The surface this nanobody covers on its target, a bacterial DUF952 domain-containing protein, centres on an exposed strand, with hydrophobic patches beside it and charged residues around the rim.

Target sequence: MLIFKIFLPDQWKVFTKDGRTRGAPVDISDGYIHFSKASQLMETMSKHFSDYEDLVLAACKTEKFSTDLKWEPSRRGQDFPHLYRELLIADIEWHTNIKKKNGHYSLPEGINEII

Starting nanobody: QVQLVESGGGLVQPGGSLRLSCAASGFSFSGDDINGMGWFRQAPGQGLEAVAAIDTFGGGTYYADSVKGRFTISRDNSKNTLYLQMNSLRAEDTAVYYCAAGHFFTFRRPDYYNYWGQGTLVTVSS

Predicted complex (target, then binder):
Amino acid sequence: MLIFKIFLPDQWKVFTKDGRTRGAPVDISDGYIHFSKASQLMETMSKHFSDYEDLVLAACKTEKFSTDLKWEPSRRGQDFPHLYRELLIADIEWHTNIKKKNGHYSLPEGINEII
Amino acid sequence: QVQLVESGGGLVQPGGSLRLSCAASGFSFSGDDINGMGWFRQAPGQGLEAVAAIDTFGGGTYYADSVKGRFTISRDNSKNTLYLQMNSLRAEDTAVYYCAAGHFFTFRRPDYYNYWGQGTLVTVSS
Repeated sequence: MLIFKIFLPDQWKVFTKDGRTRGAPVDISDGYIHFSKASQLMETMSKHFSDYEDLVLAACKTEKFSTDLKWEPSRRGQDFPHLYRELLIADIEWHTNIKKKNGHYSLPEGINEII
Repeated sequence: QVQLVESGGGLVQPGGSLRLSCAASGFSFSGDDINGMGWFRQAPGQGLEAVAAIDTFGGGTYYADSVKGRFTISRDNSKNTLYLQMNSLRAEDTAVYYCAAGHFFTFRRPDYYNYWGQGTLVTVSS
């Protein structure tokens, strides 16, 4: 199963340089890295990232995380995947750039075949 | 309509050099929707092996351990062309080399690449 992390471009650059991250400031503050499943992506982007022209969408296989991944309730009682360790560049299955077009983010063509 | 066409393969002696080219038509390597491009190879009786890749968004270049320091991936956006400079060639580099591009970046997974060339044969033999 794939789960997803949205990065700001500068956060992605630091992550690729360091080879690891403890996440965004909110992740560090919360003590775990927030991920989304595919069905949660569009709402997450529109609610939390609407001010940015470019995003990086990174995909990870849940099998890489074993017991470090927990599914915990968050907004509206839905379970969200939370990672209780640093994220490593080797954990990334793939990534892609997402641009805002006409005020909206769209997922890349072909994403439904790989999620 | 979309095509990748490789060239530059051939017979070369061990220790020699070759430069592969991959010309794109029907899309641009610098286009907003292209996030990865690279070279794969397939030796006789083997699966596809990732050789080198470019992450077009902030990630730079990636190489298989077996080719690091010998091969260099590059691109020329004005010519819409991807290159693989292969130096210090060895017999184990003998393979069909394929150019690929896609909407998603991954170094090792050929199944995430959308567009593929026909391949060009490189034979390294004395």

Residues are numbered sequentially along each chain, not by an antibody scheme, and every swap is in the binder. At the start, its CDR3 loop lies along target Glu93 to Thr96, while CDR1 and CDR2 meet His95 to Lys99 and nearby residues. All structures and outcomes here come from computational prediction, and none has been confirmed by experiment.

## Design 1: positions 57 and 104

What happens with Phe57→Tyr in CDR2 and Phe104→Val in CDR3?

Prediction: The pair far outperforms the start in silico and is carried forward. Tyr57 keeps target Trp12, Val56 and Asn97, leaves Pro9 and adds a hydrogen bond to Asp54. The smaller Val104 still sits against target Trp94, Thr96, Ile111 and Ile114 but releases Pro108 and Gly110, while binder His103 now reaches Gly110 and the Glu109 backbone. Neither swap can be credited alone.

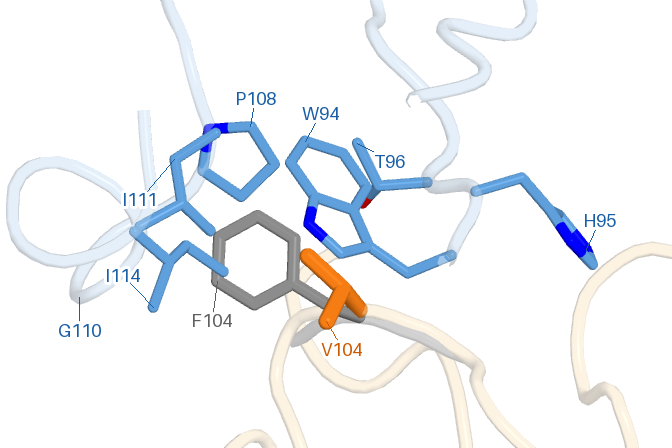
Phe104→Val, with the old side chain gray, the new one orange, and target residues including Trp94, Thr96 and Ile111 blue. In every panel, a dashed line is a polar contact in that particular model; some don't hold up in repeat predictions, and the text doesn't count them.

## Design 2: position 104

How does the polar swap Val104→Gln fare?

Prediction: The modelled interaction gets much weaker, so valine stays. Glutamine touches target Trp94 but loses Thr96, Ile111 and Ile114, and binder His103 lets go of target Glu109 and Gly110. An amide probably suits this largely hydrophobic patch poorly.

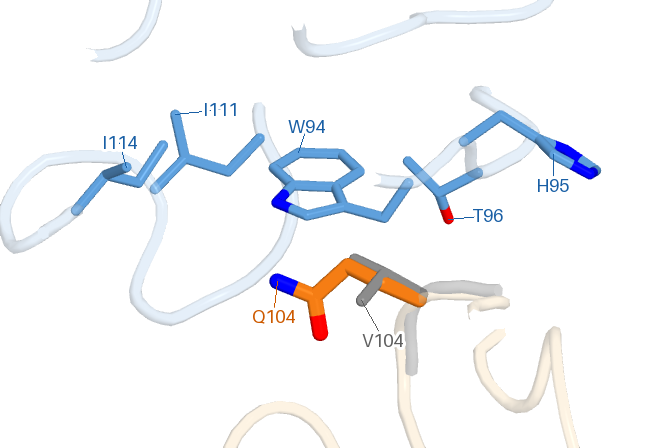
Val104→Gln near target Trp94, Thr96, Ile111 and Ile114.

## Design 3: position 103

What does His103→Val do next door?

Prediction: It is expected to help, and it joins the best design so far. The backbone hydrogen bond to target Thr96 persists, while the side chain trades Glu109 and Gly110 for Ile111. Binder Asn114 also gains a hydrogen bond to the target's Gly110 backbone. Nonpolar contact with the isoleucine plausibly outweighs the histidine's lost hydrogen bond.

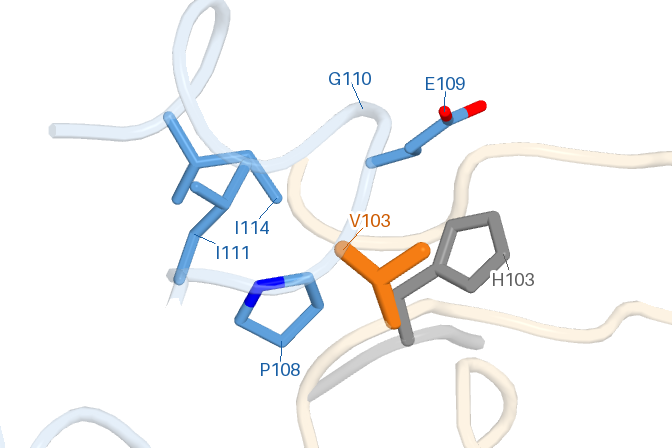
His103→Val beside target Glu109, Gly110 and Ile111.

## Design 4: position 112

What follows from Tyr112→Met in CDR3?

Prediction: This is a poorer predicted binder, and tyrosine is retained. Methionine preserves contact with target Trp94 and Ile114 but neither touches nor hydrogen-bonds to Glu93, which may explain the drop. Elsewhere, binder Val103 gains target Pro108, and binder Asn114 loses its bond to Gly110.

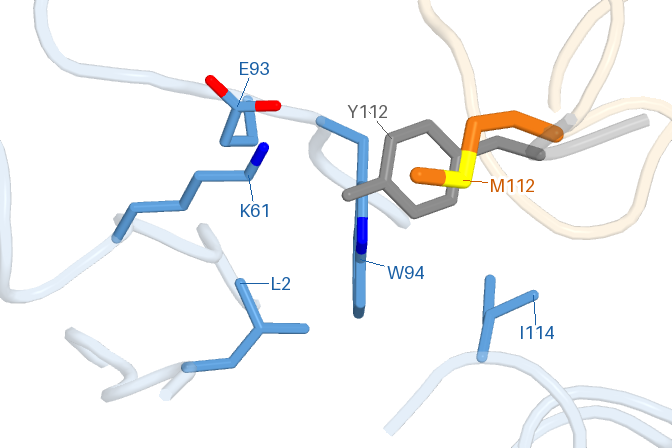
Tyr112→Met with target Glu93, Trp94 and Ile114.

## Design 5: position 103

What is the effect of Val103→Gly, which removes the side chain?

Prediction: The swap is predicted to be deleterious and is set aside. Glycine still makes the backbone hydrogen bond to target Thr96, but the Ile111 contact goes, as does the bond from binder Asn114 to target Gly110. The valine side chain seems to matter, through packing or by limiting the loop's flexibility.

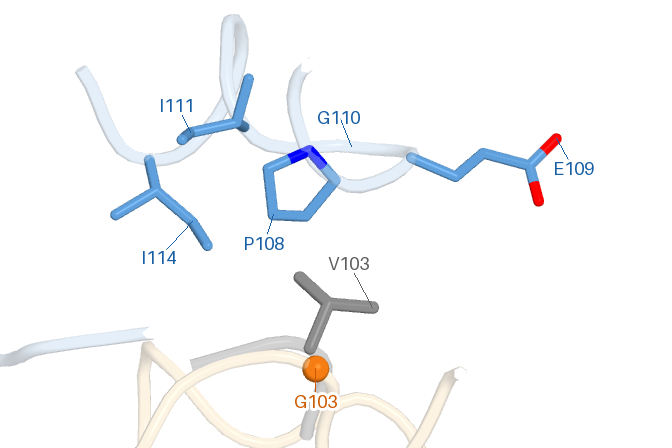
Val103→Gly near target Pro108, Gly110 and Ile111.

## Design 6: positions 35 and 57

How do Asn35→Arg in CDR1 and Tyr57→Asn work together?

Prediction: They underperform the best design so far in silico, and neither is kept. Arg35 rests against target Thr96 and Asn97 without asparagine's hydrogen bonds to them. Asn57 bonds to target Asn97 but gives up the ring's contacts with Trp12 and Val56. Either loss could be responsible.

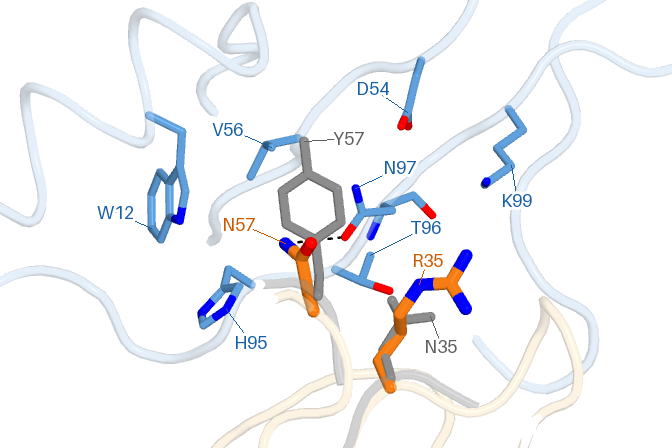
Asn35→Arg and Tyr57→Asn among target Trp12, Val56, Thr96 and Asn97.

## Design 7: position 35

What comes of introducing a ring with Asn35→Tyr?

Prediction: It is expected to hurt, so asparagine remains. Tyrosine touches target Asn97 and Pro108 but forfeits the hydrogen bonds to Thr96 and the Asn97 backbone. Binder Tyr57 and Asn114 also lose target Trp12 and Gly110, respectively. Added bulk apparently cannot replace well-placed polar contacts.

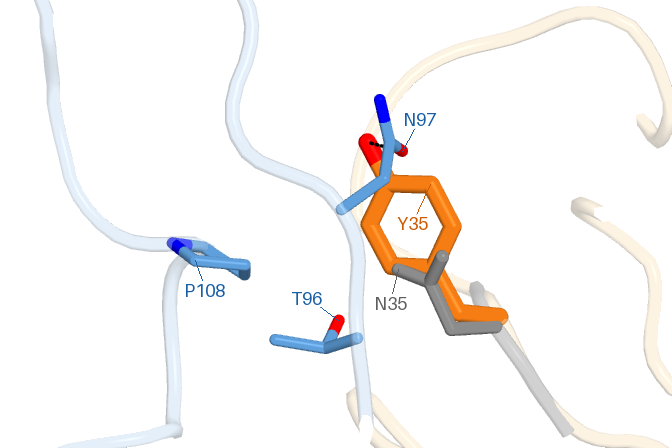
Asn35→Tyr beside target Thr96, Asn97 and Pro108.

## Design 8: positions 33 and 55

What if Asp33→Tyr in CDR1 accompanies Asp55→Tyr in CDR2?

Prediction: The result is a far poorer predicted binder, and both aspartates stay. Tyr33 touches target Glu109 and removes a like-charge pairing with it, but sacrifices the salt bridge to Lys101. Tyr55 leans on target His95 where aspartate made a hydrogen bond. Target Trp12 and Gly110 again lose their contacts with binder Tyr57 and Asn114. The missing polar interactions are a likely cause, though the swaps cannot be separated.

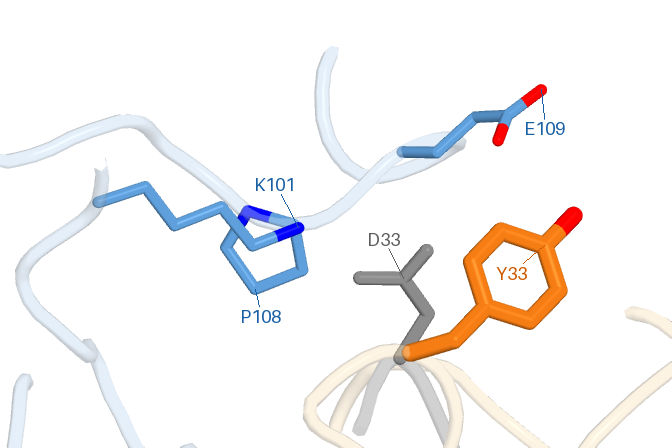
Asp33→Tyr with target Lys101, Pro108 and Glu109.

## Design 9: positions 55 and 109

Where does Asp55→Leu, combined with Arg109→Lys in CDR3, lead?

Prediction: The modelled interaction gets weaker, and the pair is dropped. Lys109 maintains the salt bridge to target Glu93 and avoids arginine's closeness to Lys61, while Leu55 touches His95 without a hydrogen bond. Binder Tyr57 shifts from target Trp12 and Val56 toward Lys99, and binder Asp32 gains a salt bridge to target Lys101. The CDR2 losses look the likelier cost, but neither swap is tested alone.

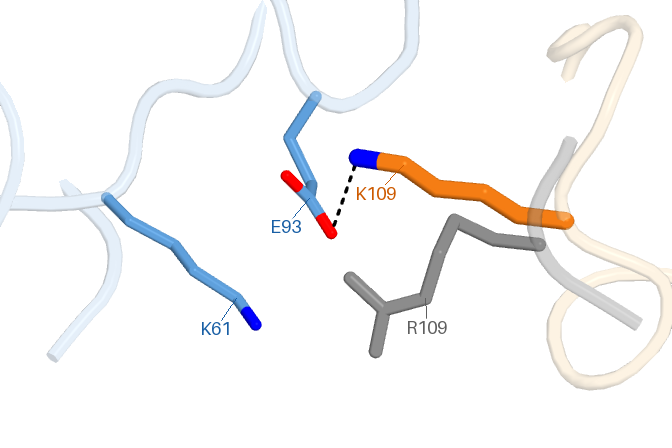
Arg109→Lys near target Lys61 and Glu93.

## Design 10: positions 103 and 112

How does CDR3 respond to Val103→Ile with Tyr112→Pro?

Prediction: The combination is predicted to be strongly deleterious and is not adopted. Ile103 spreads onto target Pro108 and Gly110, but Pro112 keeps only Trp94, abandoning Glu93 and Ile114. Binder Val104 also loses target Ile111, and binder Asn114 its bond to Gly110. Proline may distort the loop, or isoleucine may crowd its neighbour.

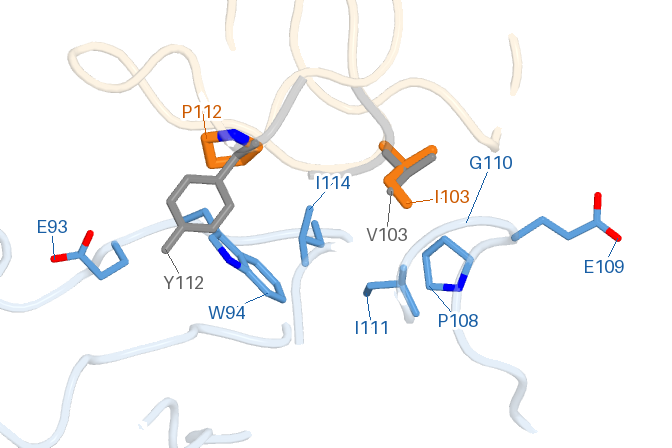
Val103→Ile and Tyr112→Pro with target Glu93, Trp94, Pro108, Ile111 and Ile114.

## Design 11: positions 35 and 55

What do the hydrophobic swaps Asn35→Leu and Asp55→Leu bring?

Prediction: This design underperforms by a wide margin in silico and is discarded. Leu35 contacts target His95 and Thr96, Leu55 only grazes His95, and binder Tyr57 loses target Val56. Leucine resembles the original residues in shape but cannot make their hydrogen bonds to the target strand, which probably accounts for the joint effect.

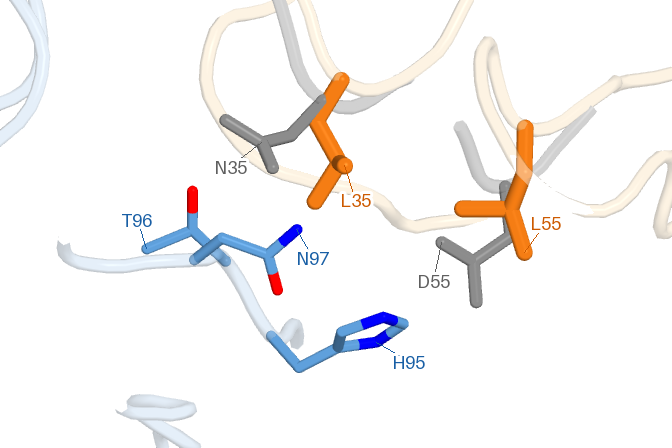
Asn35→Leu and Asp55→Leu along target His95, Thr96 and Asn97.

## Design 12: position 109

What happens when Arg109→Tyr replaces a charge with a ring?

Prediction: This is a better predicted binder and becomes the best design so far. Arginine forms a salt bridge with target Glu93 but also lies near the positive Lys61. Tyrosine simply rests against Glu93. Relief from repulsion, together with the new packing, may be worth more than the salt bridge.

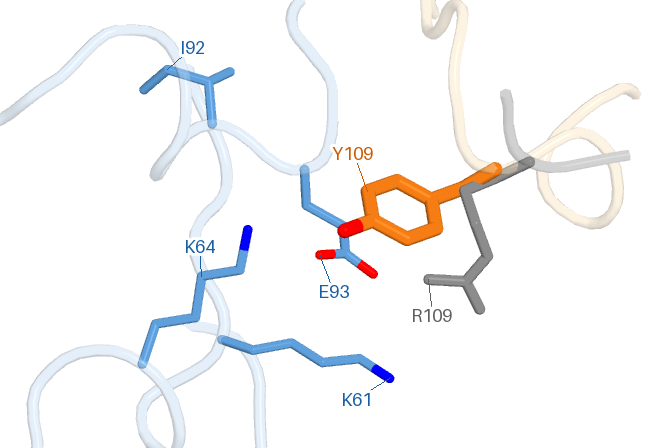
Arg109→Tyr among target Lys61, Lys64, Ile92 and Glu93.

## Design 13: position 35

How does Asn35→Asp, similar in shape but charged, compare?

Prediction: The swap is expected to hurt and is left out. Aspartate retains the hydrogen bonds to target Thr96 and the Asn97 backbone, yet loses close packing with Thr96, and binder Tyr57 leaves target Trp12. The contacts explain this only partly; partial burial of a charge may add a cost.

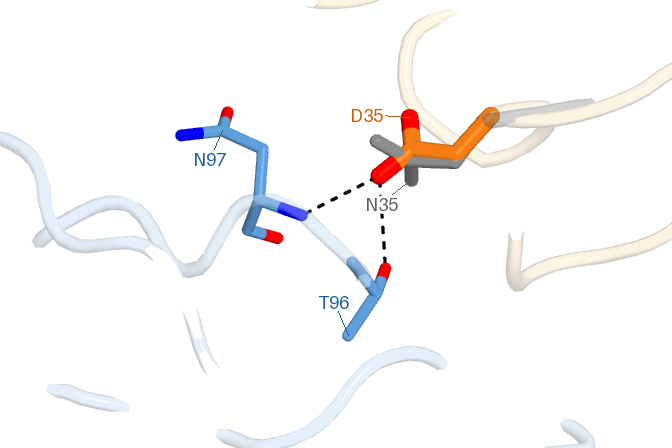
Asn35→Asp beside target Thr96 and Asn97.

## Design 14: position 112

What does a positive charge do in Tyr112→Arg?

Prediction: The modelled interaction becomes far weaker, so tyrosine stays. Arginine gains a salt bridge to target Glu93 and still touches Trp94, but loses Ile114 and approaches Lys61. As at binder position 109, this lysine seems to make a positive partner for Glu93 less attractive than an uncharged ring.

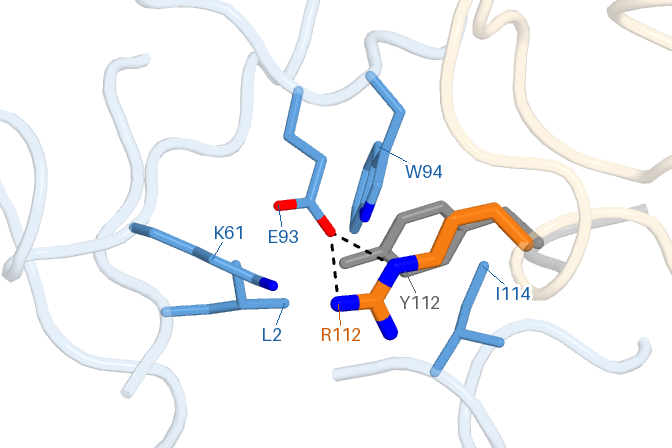
Tyr112→Arg with target Lys61, Glu93, Trp94 and Ile114.

## Design 15: position 35

What changes when Asn35→Gln lengthens the side chain?

Prediction: It is predicted to be roughly neutral, and the best design so far is unchanged. Glutamine lies against target Thr96 and Asn97 and preserves the bond to the Asn97 backbone. The Thr96 hydrogen bond disappears, as does binder Tyr57's contact with target Trp12, suggesting that neither is indispensable.

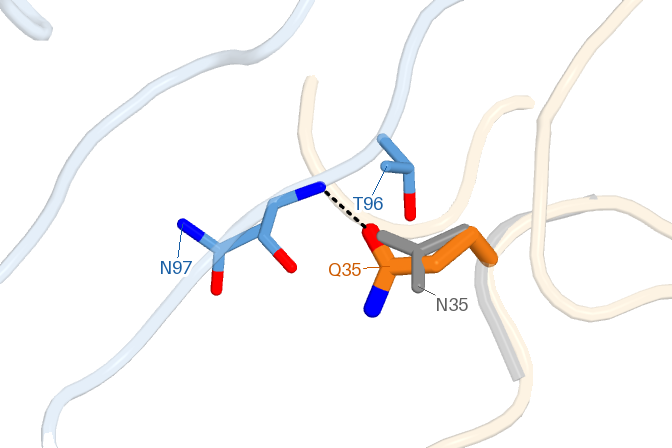
Asn35→Gln near target Thr96 and Asn97.

## What the target wants

The overall best is design 12, which carries Phe57→Tyr, His103→Val, Phe104→Val and Arg109→Tyr. It far outperforms the start in silico, and its interface is modelled with confidence.

Final nanobody: QVQLVESGGGLVQPGGSLRLSCAASGFSFSGDDINGMGWFRQAPGQGLEAVAAIDTYGGGTYYADSVKGRFTISRDNSKNTLYLQMNSLRAEDTAVYYCAAGVVFTFRYPDYYNYWGQGTLVTVSS

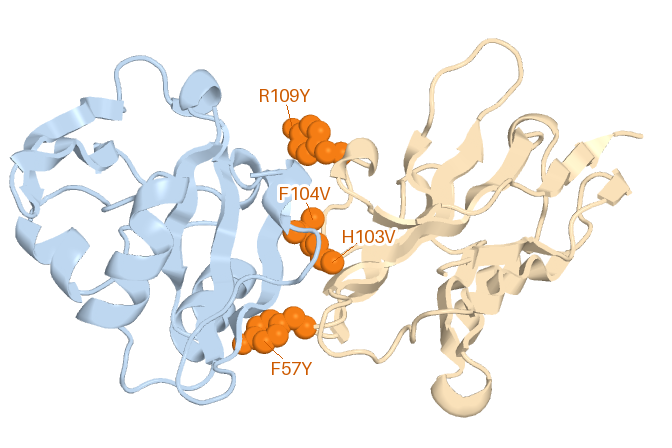
The final complex, with the target pale blue, the binder pale orange and side chains that differ from the start as orange spheres.

The predictions favor a CDR3 that hydrogen-bonds along target Glu93 to Thr96, through Thr106 and the backbones of Val103 and Phe105. Compact hydrophobic side chains at binder positions 103 and 104 suit the patch around target Trp94, Ile111 and Ile114; glycine or histidine at 103 and glutamine at 104 fare worse. Near target Glu93, tyrosine is preferred at binder positions 109 and 112, where arginine brings its charge close to target Lys61.

In the other loops, the predictions favor an uncharged amide at position 35 that touches target Thr96 and bonds to the Asn97 backbone. Evidence from paired swaps alone also supports binder Asp33 facing Lys101, Asp55 facing His95, and an aromatic residue at 57 against Trp12 and Val56. They argue against trading hydrogen bonds to the central strand for hydrophobic bulk, and against adding a salt bridge without considering the charges around it.